Side-chain swaps in a nanobody against a Micromonospora PH domain-containing protein

The nanobody covered a surface of the Micromonospora PH domain-containing protein formed by short strands, a helix and the loop leading into that helix. Arginines dotted this surface, with valines, prolines and a tyrosine providing nonpolar patches between them. All structures and effects on binding described here were computed rather than measured, and may be mistaken.

Target sequence, possibly one domain of the protein: MWRRNFHPRLSAGPEGLILRGQWRTIRVPWSAVVRCDAGYHGITITCVDGSRVVAPAPQRSNLSRWLGRETRADVVAAYLERRAREHRRMSAGAPPRLPYEG

Starting nanobody (VHH) sequence: QVQLAESGGGLVQPGGSLRLSCSASGGDEIIIYEGWYRQAPGKQRELVASINVFDSSDTNYADSVKGRFTISRDNVEKRVYLEMNNLKPEDTAVYYCNADGVYDEYWGQGTQVTVSS

The predicted pose of the binder on its target:
Amino acid sequence: MWRRNFHPRLSAGPEGLILRGQWRTIRVPWSAVVRCDAGYHGITITCVDGSRVVAPAPQRSNLSRWLGRETRADVVAAYLERRAREHRRMSAGAPPRLPYEG
Amino acid sequence: QVQLAESGGGLVQPGGSLRLSCSASGGDEIIIYEGWYRQAPGKQRELVASINVFDSSDTNYADSVKGRFTISRDNVEKRVYLEMNNLKPEDTAVYYCNADGVYDEYWGQGTQVTVSS
């Protein structure tokens, strides 16, 4: 039963991050992202208002390319932080938008 | 779902050149690596070249193609290319575009490359 094992899925778009859960969707604008950390429980996104959004660790990969370097979660976290920094540079001076449901 | 479309395969003489192209569309999954695999009749599918979507200097090549093939990516158009120079008969295979995402792995349908006199 696939629904019994549903896990939130993290995606990224032009406006920011989207965490789609079974019952709700959380959107994190790029300007809201302060830090992304990979850990045992997944990827933790720390936002400008101090809130935290947790996405589950990736469950599947073709990992031979990642052997001996870093985990898949580490690569994704680093990418998300870089993208947020790039967005802030292009939007210098604008106030950050906060995470929201929708 | 992420969908991959290859183009640029064909028939070429030894020493010739081809450029494969792969476009990604659909889906909103984060893709980490893109690349090319190939499979000749009776052989296992093998990695030809891969590129880190976030760092174009992070590339990997099969030993058999180093110096002859070059992978690159256009981040604006979301296209990955394989430039194949000095082609040899042993390069004859079906070439598959591959995208390795956070949760899933995606494959194109394949494009035939034939190197023959």

Residues are numbered sequentially along each chain, not by an antibody scheme. In the starting model, all three of the nanobody's binding loops met the target. CDR1 lay against the first strand and the helix, CDR2 reached the helix and the preceding loop, and CDR3 spanned strand, loop and helix. Each design made one swap in the baseline, meaning the best design up to that point, and was compared with it.

1. The swap p.Asp28Glu, in CDR1, was predicted to bind about as well as the starting design. Aspartate had rested against the target's Ser11 and formed a salt bridge with its Arg20. Glutamate, one methylene longer, gave up the serine contact but kept the bridge, which suggested that charge mattered more here than exact length. The baseline kept Asp28.

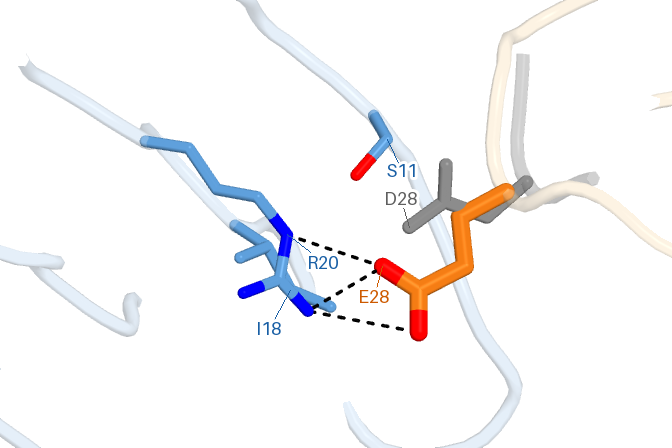
The p.Asp28Glu swap beside target Ser11, Ile18 and Arg20, with the old side chain in gray, the new one in orange and target residues in blue. Only one of the repeated predictions is pictured each time, with dashes for its possible hydrogen bonds; only those that persist from model to model count as bonds in the text.

2. With p.Gly101Ala, in CDR3, the design came out ahead in the prediction. Glycine had only grazed the target's Arg72, whereas alanine formed a hydrogen bond to it through the backbone. The nanobody's framework residue Leu47 also gained contact with target Leu63 and Trp66. Alanine allows fewer backbone conformations than glycine, so it may have steadied the loop in a useful shape. This design became the baseline.

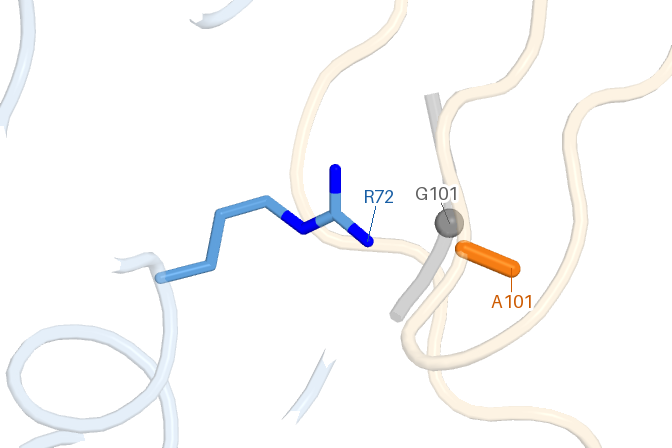
The p.Gly101Ala swap beside target Arg72.

3. The CDR1 swap p.Ile32Phe was predicted to bind far worse. Isoleucine had fitted against Val75 and Val76 on the target's helix, but with phenylalanine the nanobody could not be placed reliably. A broad, rigid ring was probably a poor match for a surface that accommodated a compact, branched side chain. Ile32 stayed.

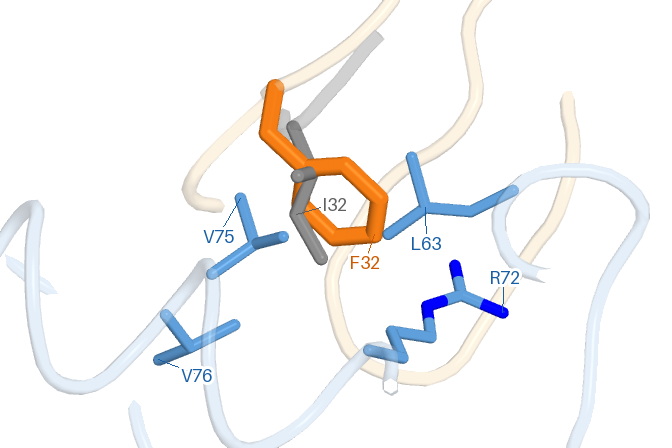
The p.Ile32Phe swap with target Leu63, Arg72, Val75 and Val76.

4. In CDR2, p.Ser57Trp left the prediction essentially unchanged. Neither the small serine nor the much larger tryptophan made lasting contact with the target. The extra nonpolar surface apparently had nothing to pack against, and the swap was not carried forward.

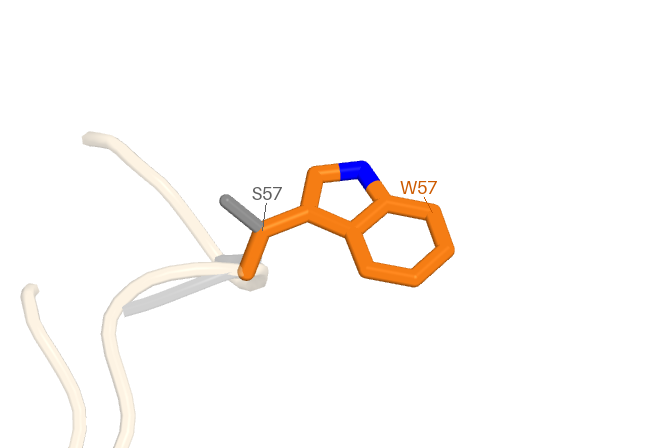
The p.Ser57Trp swap, with no target residue near enough to be drawn.

5. The design carrying p.Asp28Ala came out behind in the prediction. In the baseline, this CDR1 aspartate packed against and hydrogen-bonded to target Ser11, besides pairing with Arg20. Alanine's methyl group could supply neither the hydrogen bond nor the charge, a likely reason that no dependable binding arrangement emerged. The baseline was unchanged.

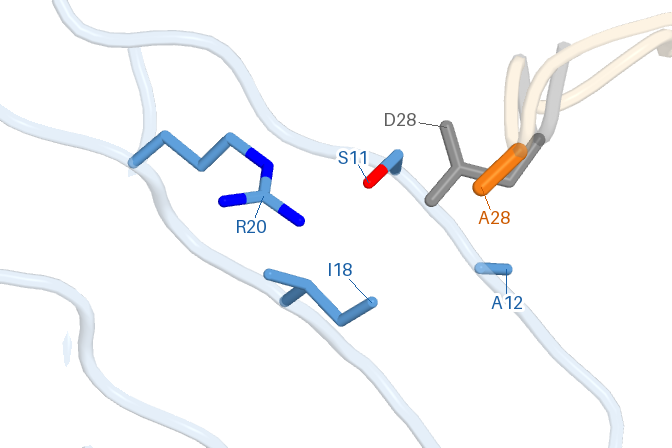
The p.Asp28Ala swap near target Ser11, Ala12, Ile18 and Arg20.

6. The swap p.Asp28Ser was predicted to bind worse than the baseline, and the nanobody's position became uncertain. Serine could in principle hydrogen-bond to target Ser11 as aspartate had, but it had no charge to offer Arg20. Since glutamate had been tolerated, polarity alone seemed insufficient at this position. Asp28 was retained.

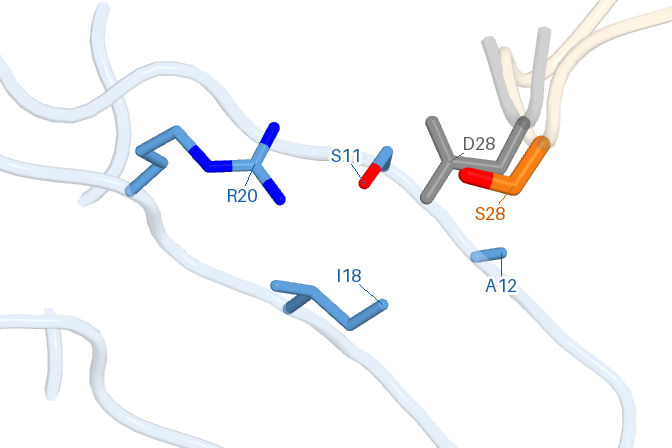
Target Ser11, Ala12, Ile18 and Arg20 around the p.Asp28Ser swap.

7. At the next CDR1 position, p.Glu29Tyr put the design far behind in the prediction. Glutamate had formed a salt bridge with Arg9 on the target's first strand. Tyrosine can stack against an arginine, but no credible complex was found here. The lost charge, the added bulk or both could have been responsible, and the baseline kept Glu29.

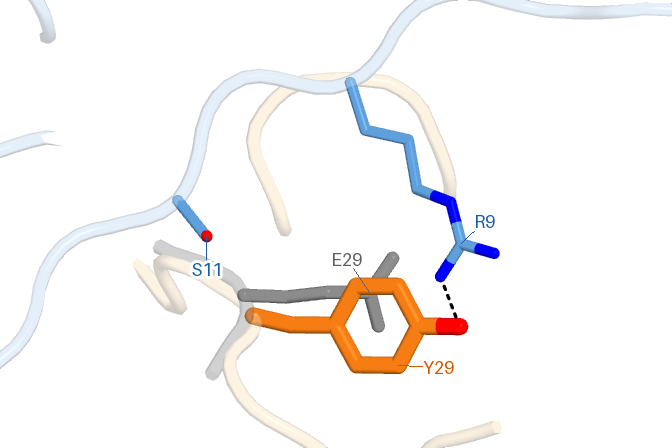
The p.Glu29Tyr swap beside target Arg9 and Ser11.

8. With p.Tyr103Trp, in CDR3, the nanobody was predicted to bind far worse. Tyrosine had packed against target Arg9, Leu10 and Pro56 and hydrogen-bonded to the backbone of the latter two. Tryptophan is also aromatic, but it is wider and lacks the hydroxyl. The model no longer settled on a clear arrangement, suggesting that this site depended on tyrosine's particular shape and polar tip. The swap was dropped.

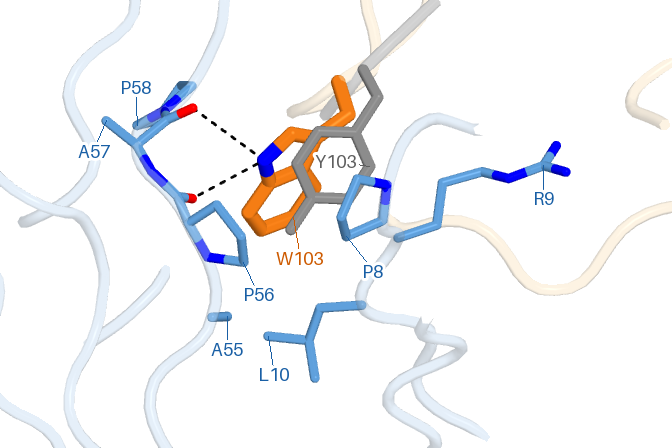
The p.Tyr103Trp swap among target residues including Arg9, Leu10, Pro56 and Pro58.

9. The CDR3 swap p.Asp100Gln came out behind in the prediction. Aspartate had hydrogen-bonded to target Ser61, touched Leu63 and formed a salt bridge with Arg72. Glutamine's amide can make hydrogen bonds but is neutral, so loss of the ion pair plausibly explained why the complex became poorly defined. Asp100 remained in the baseline.

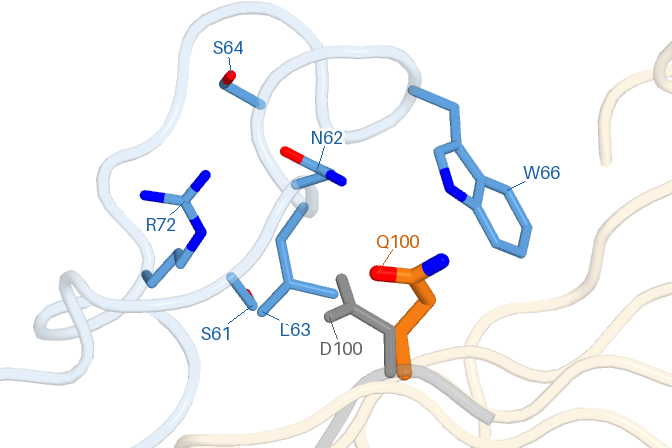
The p.Asp100Gln swap with nearby target residues, including Ser61, Leu63 and Arg72.

10. Further along CDR3, p.Glu105Asp was predicted to bind much as the baseline did. Both acids hydrogen-bonded to Asn62 in the target's loop, so shortening the side chain appeared to cost nothing and add nothing. Glu105 was left in place.

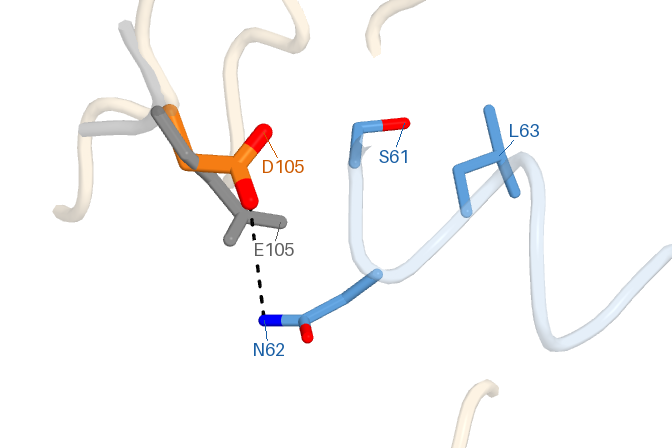
The p.Glu105Asp swap beside target Ser61, Asn62 and Leu63.

11. The design with p.Asp100Tyr was predicted to bind worse. A large neutral ring replaced the acid that had contacted target Ser61, Leu63 and Arg72, and no trustworthy placement resulted. Tyrosine and glutamine differ greatly in shape but both lack a negative charge, which pointed to the Arg72 salt bridge as the shared loss. The baseline stood.

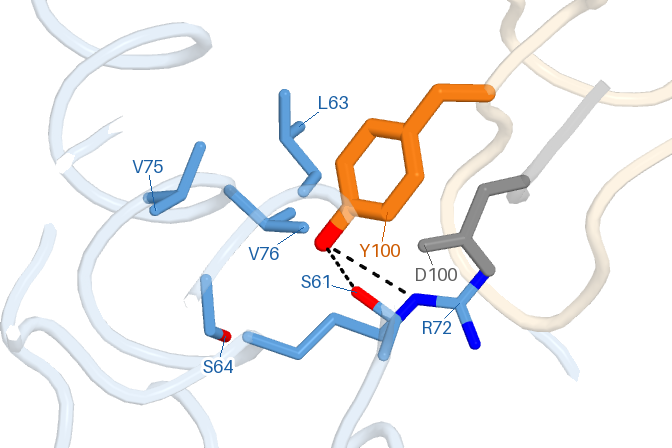
The p.Asp100Tyr swap near target Ser61, Leu63, Arg72 and the helix valines.

12. In CDR1, p.Tyr33Leu came out behind in the prediction. Tyrosine had lain against Leu63 in the target's loop. Although leucine is also suited to nonpolar packing, it left the nanobody's placement in doubt, perhaps because it lacked the reach and flat face of an aromatic ring. Tyr33 was kept.

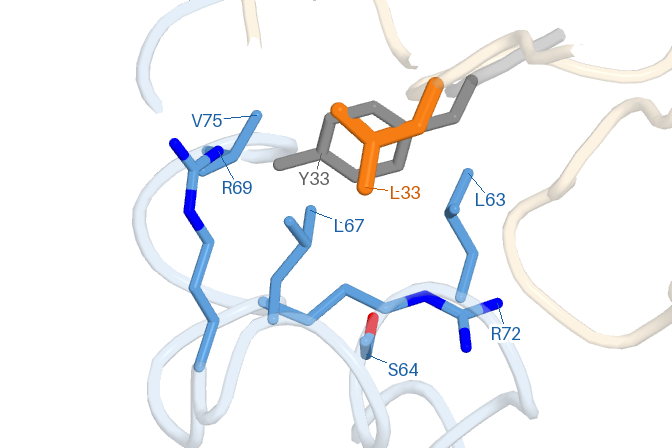
The p.Tyr33Leu swap with target residues including Leu63, Leu67 and Arg69.

13. The swap p.Asp28Leu was predicted to bind worse, with no well-defined complex. Leucine roughly resembles aspartate in shape but could neither hydrogen-bond to target Ser11 nor pair with Arg20. Small, polar and hydrophobic neutral residues had now all fallen short where glutamate had not, supporting a preference for an acid. The baseline kept its aspartate.

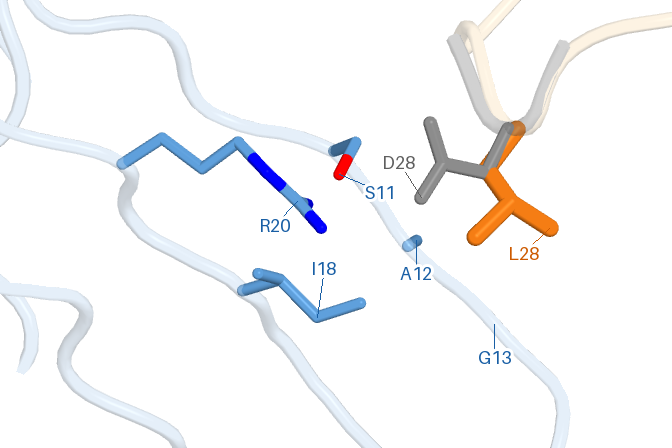
The p.Asp28Leu swap near target residues including Ser11, Ile18 and Arg20.

14. With p.Tyr33Trp, the design came out level with the baseline in the prediction. Tryptophan preserved tyrosine's packing against target Leu63 and also reached Arg69, without evident benefit. Set beside the leucine result, this suggested that the position preferred an aromatic ring but was not particular about which of the two it had. The swap was not adopted.

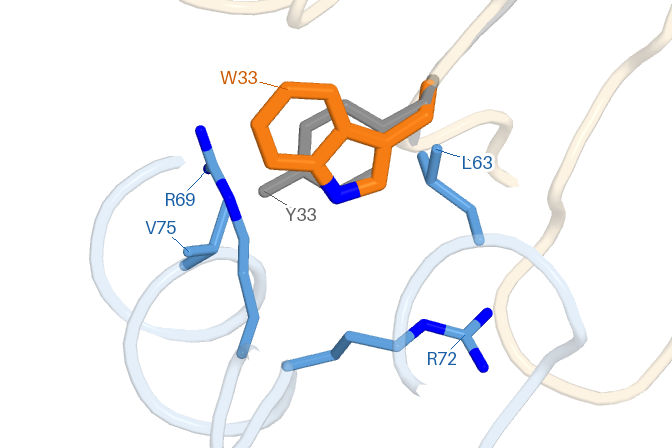
The p.Tyr33Trp swap beside target Leu63, Arg69, Arg72 and Val75.

15. The CDR3 swap p.Val102Phe was predicted to bind better. Valine had touched only Pro58 of the target, whereas phenylalanine also reached Ile43, Arg72, Ala73 and Val76. The ring appeared to fill a largely nonpolar hollow beside the helix that valine was too small to occupy. The nanobody shifted as well: its Ile30 met target Val76, while its Leu47 lost contact with target Leu63 and Trp66, and its Ser50 with Leu63. The new packing evidently outweighed these losses, and the design became the baseline.

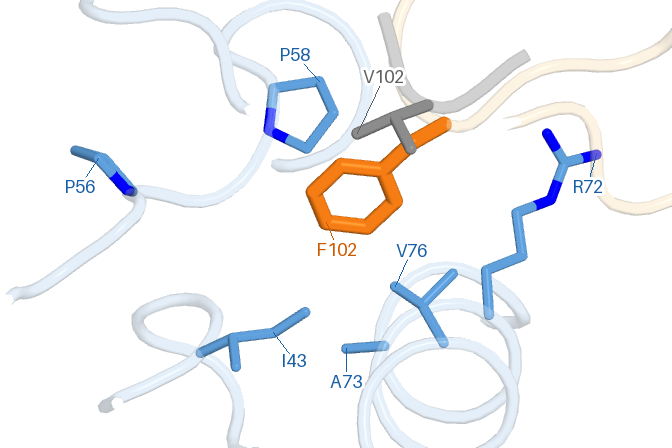
The p.Val102Phe swap among target Ile43, Pro56, Pro58, Arg72, Ala73 and Val76.

16. With p.Asp100Glu, the design came out far ahead in the prediction. Aspartate in this baseline had only its salt bridge to target Arg72. Glutamate kept that bridge, hydrogen-bonded to the backbone of target Ser64 and packed against Arg65. Unlike glutamine or tyrosine, it added reach while preserving charge, a likely source of its advantage. Elsewhere, the nanobody's Ile30 exchanged target Val76 for Tyr79 and gained a backbone-to-backbone hydrogen bond with target Leu10. The nanobody's Tyr103 lost its own bond to Leu10 but picked up target Pro8. Glu100 joined Ala101 and Phe102 in the baseline.

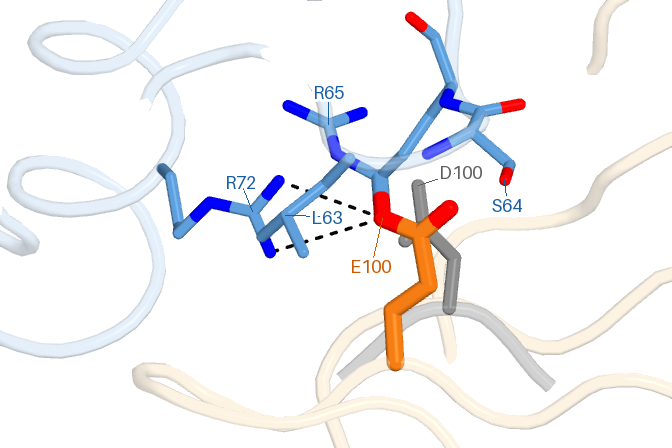
The p.Asp100Glu swap with target Leu63, Ser64, Arg65 and Arg72.

17. Made in this newer baseline, p.Ile32Phe was predicted to bind far worse. Phenylalanine packed against target Arg72, Val75 and Val76 just as isoleucine had, and the nanobody's Phe102 gained contact with Val76. These contacts did not explain the decline. Still, the same swap had fared poorly in both baselines, consistent with a ring fitting awkwardly against the helix. Ile32 was retained.

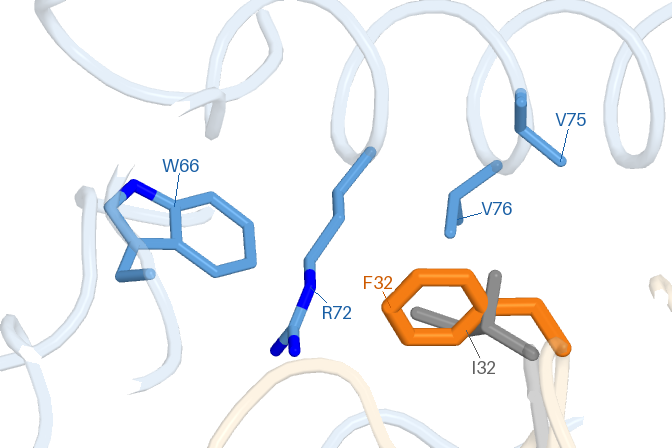
The p.Ile32Phe swap beside target Trp66, Arg72, Val75 and Val76.

The best design overall was design 16, carrying p.Asp100Glu + p.Gly101Ala + p.Val102Phe, all adjacent in CDR3. It was predicted to bind far better than the starting nanobody, although confidence in its modelled interface was only moderate.

Final nanobody sequence: QVQLAESGGGLVQPGGSLRLSCSASGGDEIIIYEGWYRQAPGKQRELVASINVFDSSDTNYADSVKGRFTISRDNVEKRVYLEMNNLKPEDTAVYYCNAEAFYDEYWGQGTQVTVSS

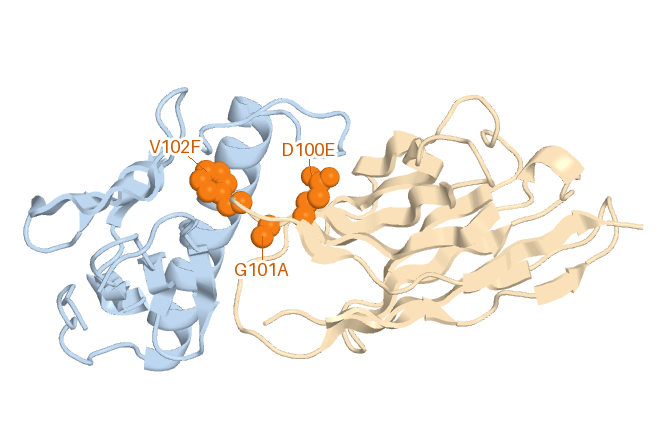
The whole final complex, with the target in pale blue, the nanobody in pale orange and the side chains that differ from the start as orange spheres.

In CDR3, the predictions favored a long acidic side chain at position 100 to pair with target Arg72 and reach the neighboring loop, and alanine over glycine at 101. They favored phenylalanine at 102, in the hollow lined by target Leu10, Ile43, Pro58, Arg72 and Ala73, and tyrosine at 103, hydrogen-bonded to the backbone of target Pro56.

In CDR1, they favored glutamate at 29, opposite target Arg9, and an acid at 28. The final model showed Asp28 bonded to target Ser11 and Ala12 without the earlier Arg20 bridge, so the reason for that preference remained tentative. Isoleucine suited position 32, against the helix valines, and an aromatic residue suited 33, against the target's loop. The nanobody's Ile30 and Phe54 packed against target Tyr79, and its framework residues Tyr37, Leu47 and Asn60 met the loop, but none of these was varied.

The swaps at nanobody positions 57 and 105 made little predicted difference. The changes to avoid, as far as the predictions went, were removing the charge at 28, 29 or 100, replacing the ring at 33 with leucine, and enlarging Ile32 to phenylalanine or Tyr103 to tryptophan. Added size was favored where it reached new target surface while keeping the chemistry the site already used.